User: The target is the PDZ domain of zebrafish protein scribble homolog.

Target sequence: ATCLIRNDKGLGFSIAGGKGSTLYRVGDTGIFISRIAEGGAAHRDNILQVGDRVISINGVDMTEARHDQAVALLTGTSPTITLVVDREQ

Starting minibinder: GYPIYLISGENAILIEPIYNKYTKLYNVFVDVARVSEGLGAQYFPDEKPISIEKSYDEAVKKGIEYAYENYSDYLKDGYRRVTKKRSYWN

Folding the sequences together gives this model.
Amino acid sequence: ATCLIRNDKGLGFSIAGGKGSTLYRVGDTGIFISRIAEGGAAHRDNILQVGDRVISINGVDMTEARHDQAVALLTGTSPTITLVVDREQ
Amino acid sequence: GYPIYLISGENAILIEPIYNKYTKLYNVFVDVARVSEGLGAQYFPDEKPISIEKSYDEAVKKGIEYAYENYSDYLKDGYRRVTKKRSYWN
């Protein structure tokens, strides 16, 4: 799934995992949506779910990224954040 | 599991037990927000849980304990405990 979030009022989600950080899923260095804040932008958009794997942020491949790389992209100055995520059944 | 709100005036303490479907454990988050702003609407991409618990009930207990330990000034003059099934924003 693809999610577009405006960055002018906060995104309202957290990530966990990625290289250099505590893993979200055992044996998997992927970056995952770890929280969607009640009432926040991501919650209101109703596209993301906790546990989604982050594939890309603003077109940058996240499948082998470090945690701090992902955080840097999410906290940057881009007016919008576009996420591509993958969801397991 | 649903979030728990401890509401005092225009402020609320939000206790969110968030289930990790891969570990089958609850990551517990505790935040303060203004009631008028749709509680918990903040940007925190790198936020860490205050605890990880094996059940919803234990997660709620830890969240309330954390609120008492860290946000007691909000609670001393009285508060309401509320469980919401859906967001104010939706």

All structures and effects on binding here are computed predictions, not measurements.

The first mutant is F29I+F44S. Binder F29 rests against target R35, and the backbone of binder F44 hydrogen-bonds to target S14. What happens?

Advisor: Predicted binding is much weaker, so the starting design remains the current lead. No reliable binding pose emerges. Losing the ring against target R35 may matter, but the two replacements are not separated.

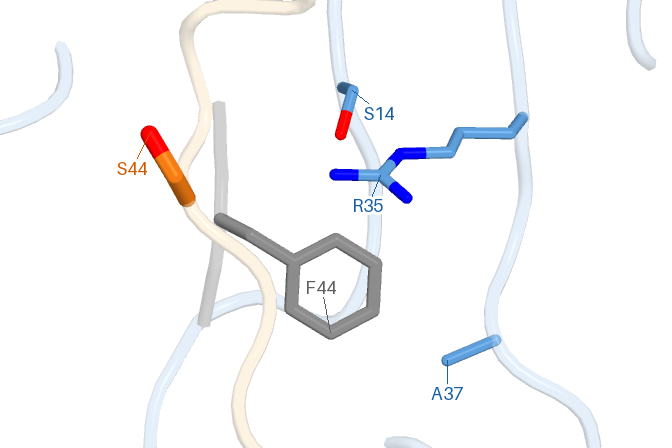
F44S near target S14, R35 and A37, with the old side chain gray, the new one orange and target residues blue. Each close-up shows one of several predicted models, with close polar atoms joined by dashes; only those that persist from model to model count as bonds in the text.

User: What about P3K+F44S? Binder P3 has no steady contact, and F44 has that backbone bond to target S14.

Advisor: This mutant ranks higher and becomes the current lead. Binder K3 forms a salt bridge with target E38, and S44 keeps the backbone bond. The pose shifts, adding hydrogen bonds from binder R86 to the target's I36 backbone and from binder S87 to target E38. These additions plausibly explain the gain. Since F44S is tolerated here, F29I looks the likelier cause of the earlier drop.

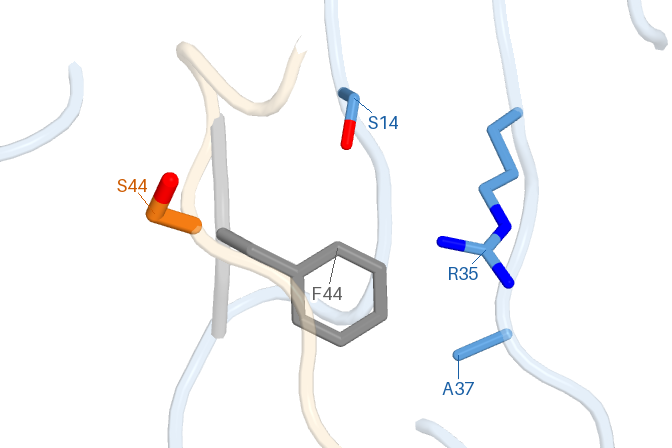
F44S beside target S14, R35 and A37.

User: Next is Y22H+P45L. Binder Y22 nestles against target Y24, R25, F32 and G51, hydrogen-bonding to the G51 backbone. Binder P45 touches target L74 and T75 and pairs backbones with I15.

Advisor: It ranks far lower. Binder H22 keeps those contacts and adds hydrogen bonds to target R25 and E88. Binder L45 keeps the backbone pairing and touches target F13 and L74, but neighboring binder D46 loses target H67 and V71. Proline may hold this loop in shape, though either replacement could be responsible.

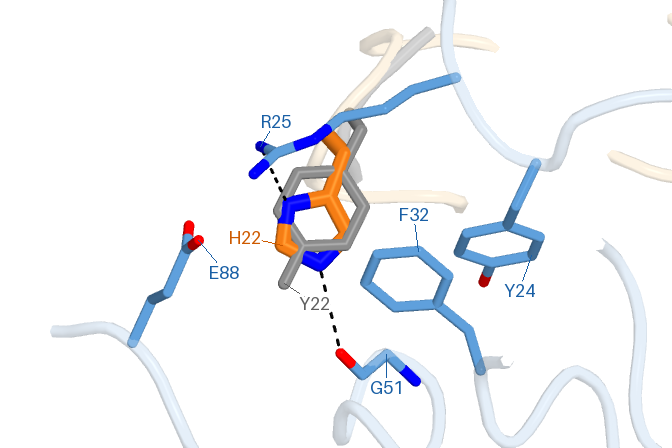
Y22H among target Y24, R25, F32, G51 and E88.

User: And Q42Y+S87V? Binder Q42 grazes target K9 and G12, while binder S87 hydrogen-bonds to target E38.

Advisor: Predicted binding is about the same, and the current lead stays. Binder Y42 finds no steady partner, while V87 lies against target E38 and bonds through its backbone to target H43. Binder Y43 loses a hydrogen bond to target R35, so gains and losses may cancel.

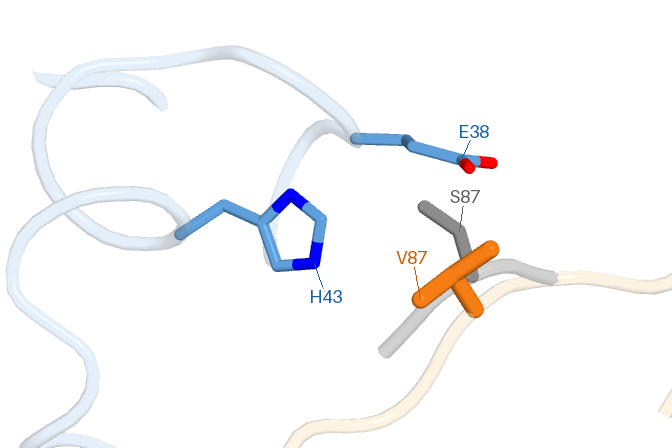
S87V with target E38 and H43.

User: How does E16Y+I18N fare? Binder E16 forms a salt bridge with target R35, and binder I18 sits against target R35 and V50.

Advisor: It falls far below the current lead, with no dependable pose. The likely cost is removing both a complementary charge and a nonpolar surface from around target R35.

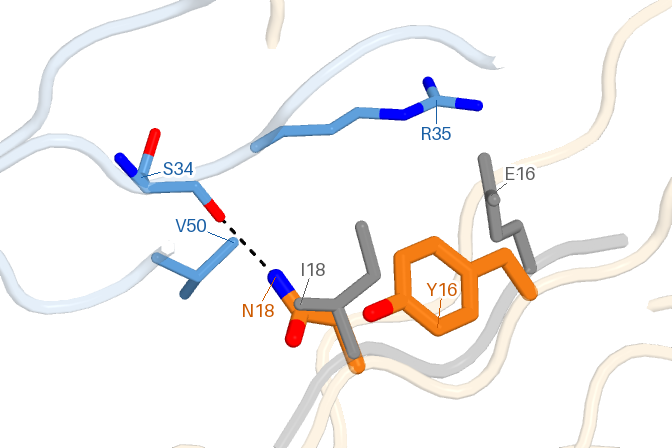
E16Y+I18N near target S34, R35 and V50.

User: What of P45D+S87R? Binder P45 contacts target I15, L74 and T75, and binder S87 bonds to target E38.

Advisor: Binding is predicted to be far weaker. Binder D45 keeps proline's contacts, while R87 trades the bond to target E38 for a backbone bond to target H43. The contacts alone hardly explain so large a drop, but placing a charge against nonpolar target L74 may be costly.

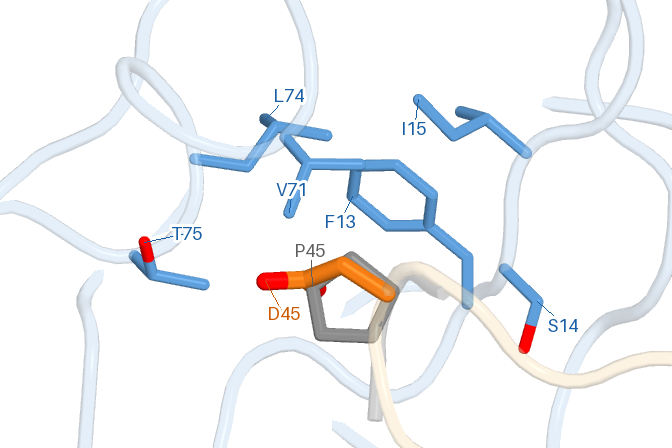
P45D with target F13, S14, I15, V71, L74 and T75.

User: Consider K21E+Y22I. Binder K21 only brushes target G51 and E88, while Y22 fills the target patch of Y24, R25, F32 and G51.

Advisor: The mutant ranks much lower and cannot be placed with confidence. Isoleucine lacks tyrosine's flat ring and hydroxyl, and the new glutamate may repel target E88. Either could contribute.

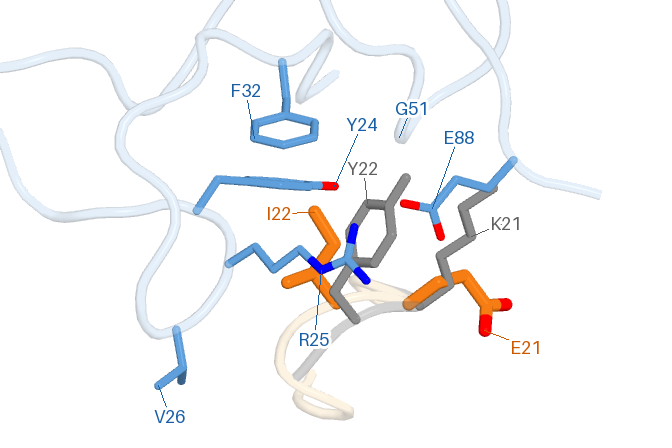
K21E+Y22I near target Y24, R25, F32, G51 and E88.

User: And E16Y+Y88L? Binder E16 pairs with target R35. Binder Y88 touches target I36, E38 and H43 and hydrogen-bonds to the I36 backbone.

Advisor: Predicted binding weakens sharply, and the pose is uncertain. Both mutants containing E16Y fare badly, which suggests the salt bridge matters, although neither isolates it.

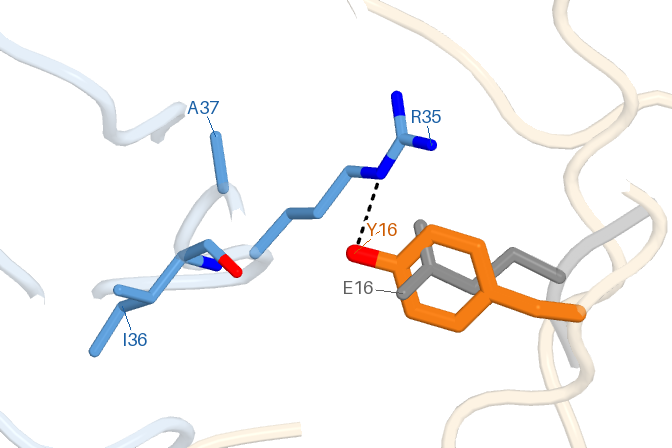
E16Y beside target R35, I36 and A37.

User: What does I18E+F29D do? Both original binder residues lie against target R35, and I18 also reaches target V50.

Advisor: It ranks far lower, without a convincing pose. Acids might seem natural partners for arginine, but binder E16, D31 and E47 already supply that charge in the starting design. Target R35 probably also needs nonpolar cover, and more acids may repel those nearby.

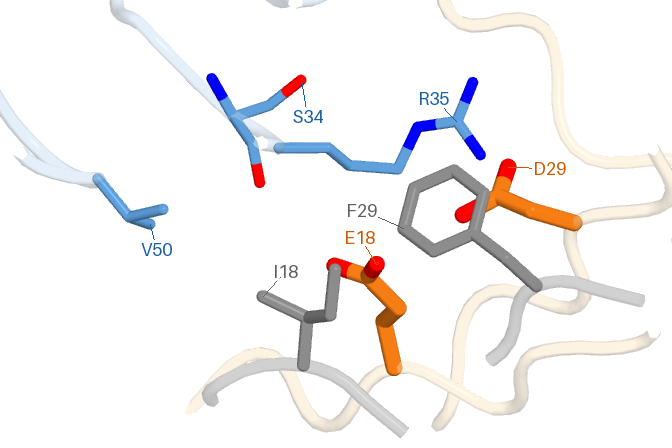
I18E+F29D around target S34, R35 and V50.

User: Next is K3Y+Y22Q. Binder K3 has the salt bridge to target E38, and binder Y22 occupies the patch around target F32.

Advisor: Much weaker binding is predicted, with no trustworthy pose. Tyrosine cannot form the salt bridge and glutamine has no aromatic face, so two separate anchors may be lost together.

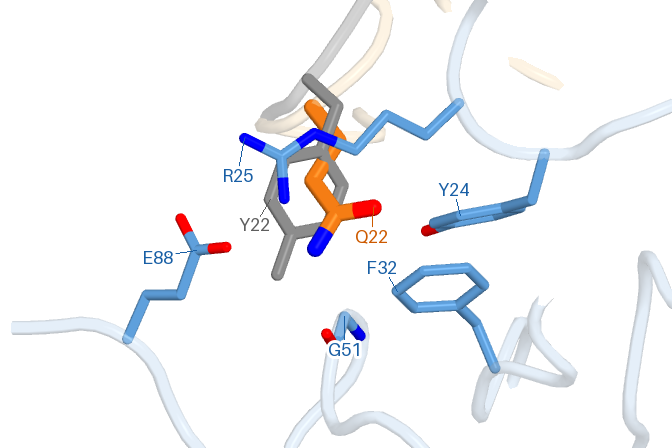
Y22Q among target Y24, R25, F32, G51 and E88.

User: How about G40S+Y43F? Binder G40 has no steady contact. Binder Y43 touches target R35, I36 and A37, with a hydrogen bond to R35.

Advisor: Predicted binding is stronger, making this the current lead. Binder F43 lies against target F13, S14, R35 and A37, while S40 has no steady partner. Binder R86 loses its bond to target I36. Dropping the hydroxyl may let the ring settle against the target strand, though S40 could also help by restraining the loop.

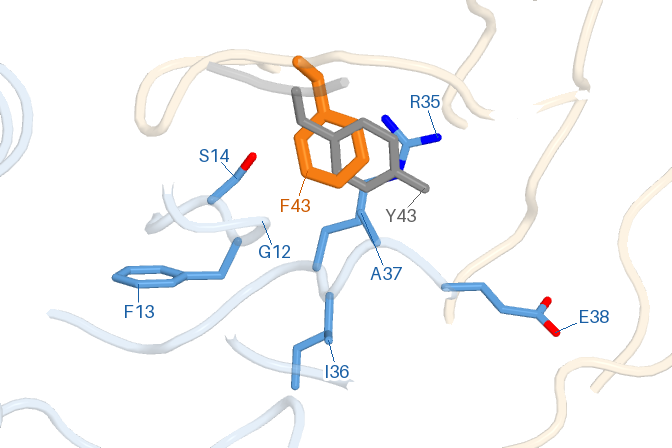
Y43F with target G12, F13, S14, R35, I36, A37 and E38.

User: And Y56F+W89P? Binder Y56, in a helix, makes no steady target contact, and binder W89 leans on target V50.

Advisor: It ranks higher, and both replacements pass into the current lead. Neither new residue steadily touches the target, so contacts do not explain the gain. Proline might stiffen the binder's tail, but that is conjecture.

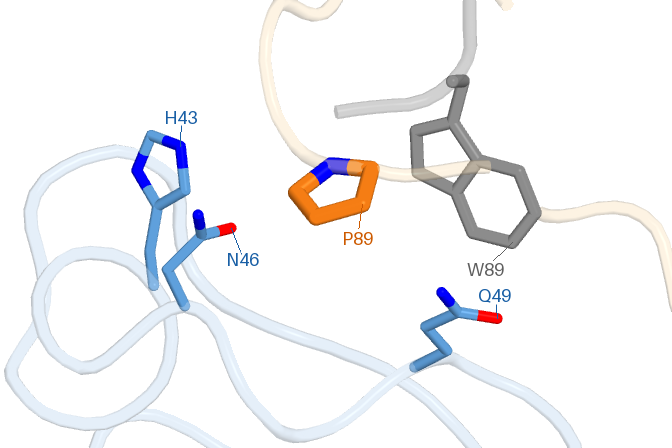
W89P with target H43, N46 and Q49.

User: What happens with E16D+S87V? Binder E16 pairs with target R35, and binder S87 bonds to target E38.

Advisor: This one ranks lower. Binder D16 keeps the salt bridge, while V87 touches target E38 and H43 without the hydrogen bond. Because S87V appears earlier in a neutral mutant, the shorter acid may be the cause, though the background differs.

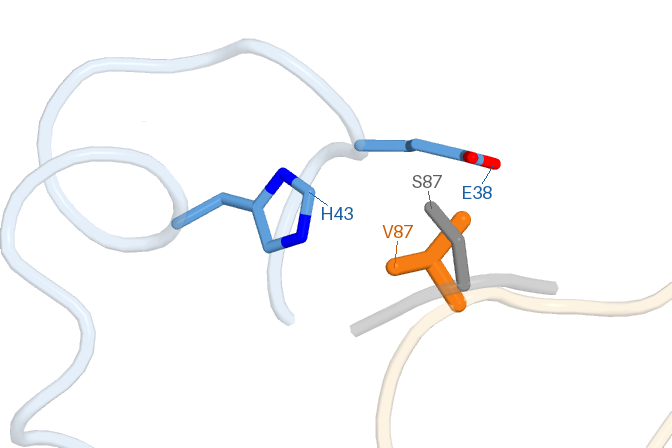
S87V beside target E38 and H43.

User: Consider I18Q+F29R. Binder I18 covers target R35 and V50, and binder F29 also meets target R35.

Advisor: Predicted binding is far weaker, and no clear pose is found. The new arginine may repel target R35. Since acids at these two positions also fare badly, lost nonpolar packing is the simpler shared explanation.

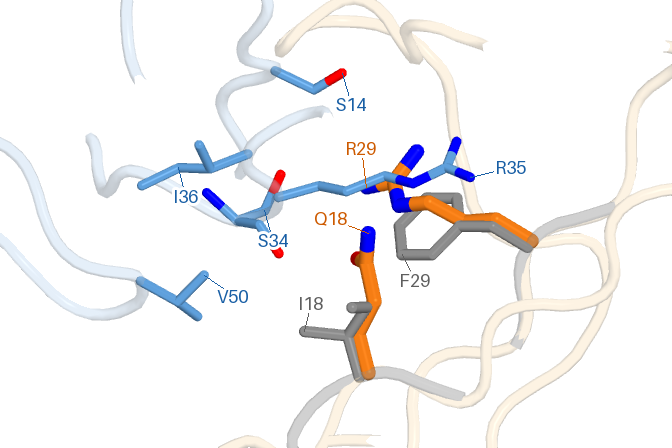
I18Q+F29R near target S14, S34, R35, I36 and V50.

User: What about A41L+K48A? Binder A41 skims target A37, and binder K48 just reaches target H67.

Advisor: The ranking is essentially unchanged, so the current lead is kept. Binder L41 only grazes target R35 and A37, and A48 has no steady contact. Both positions appear peripheral.

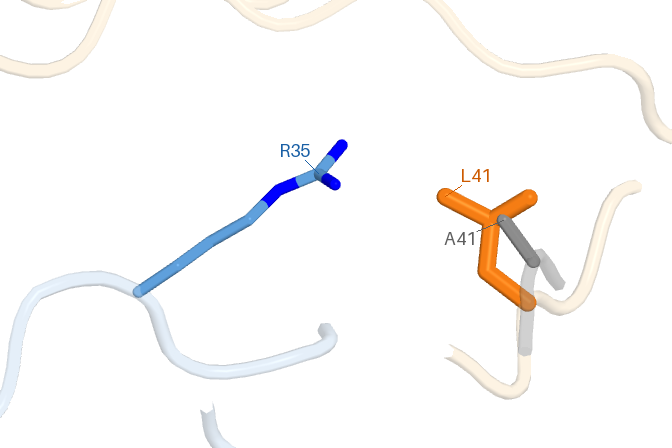
A41L near target R35.

User: And Y22K+N90L? Binder Y22 sits against target Y24, R25, F32 and G51, while binder N90 lightly touches target V50.

Advisor: It drops far down the ranking, with no reliable pose. Given how little binder N90 touches, losing the tyrosine is the likelier cause, perhaps worsened by a positive charge near target R25.

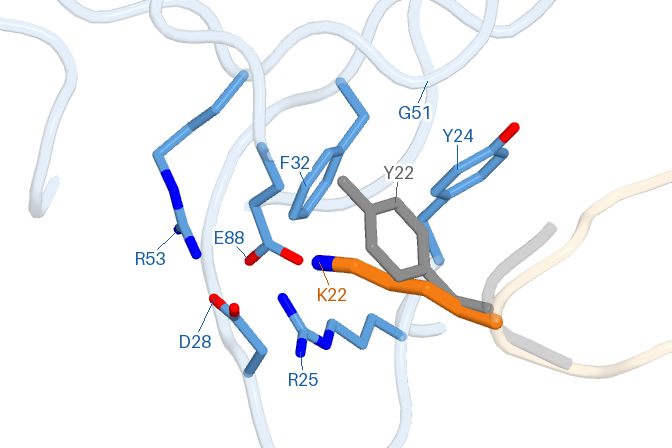
Y22K among target Y24, R25, D28, F32, G51, R53 and E88.

User: How does Y22W+F29K do? Binder Y22 holds that same patch, and binder F29 rests on target R35.

Advisor: Predicted binding is much weaker, and the pose is unresolved. Tryptophan may be too bulky for the patch, while lysine puts a like charge beside target R35. Their effects cannot be told apart.

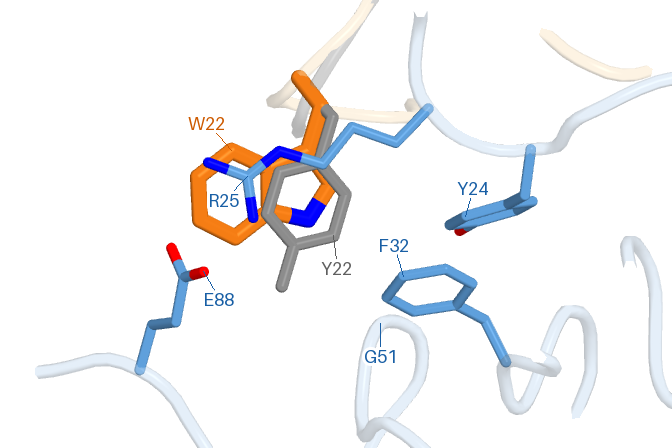
Y22W with target Y24, R25, F32, G51 and E88.

User: Which design comes out best, and what does this target want?

Advisor: The best carries P3K+G40S+Y43F+F44S+Y56F+W89P. It ranks far higher than the start, with a confidently predicted interface.

Final sequence: GYKIYLISGENAILIEPIYNKYTKLYNVFVDVARVSEGLSAQFSPDEKPISIEKSFDEAVKKGIEYAYENYSDYLKDGYRRVTKKRSYPN

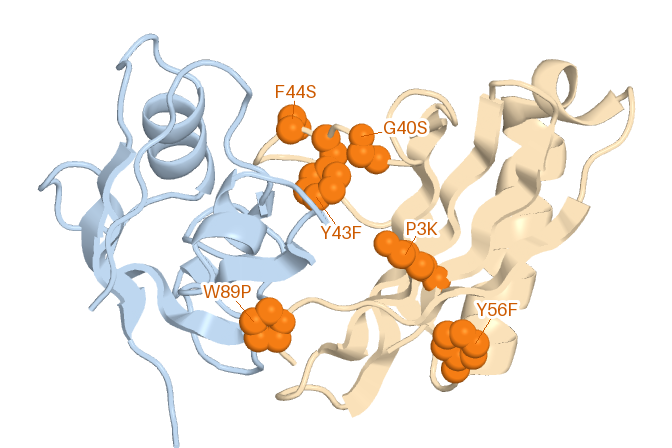
The final complex, with the target pale blue, the binder pale orange and side chains that differ from the start as orange spheres.

The predictions favor surrounding target R35 with two kinds of chemistry: acids at binder E16, D31 and E47, and nonpolar side chains at I18, F29 and F43. They also favor tyrosine at binder position 22, against target Y24, R25, F32 and G51.

In the binder's loop, S44 and P45 make backbone bonds to target S14 and I15, while P45 and D46 meet the target helix bearing H67, V71, L74 and T75. Binder K3 and S87 offer target E38 a positive charge and a hydrogen bond, and binder Y88 lays a ring against target I36 and H43.

Because the replacements come in pairs, individual roles remain inferences. With that caution, the predictions favor keeping binder E16, Y22 and P45, and avoiding polar or charged side chains at binder positions 18 and 29, even when the charge looks complementary.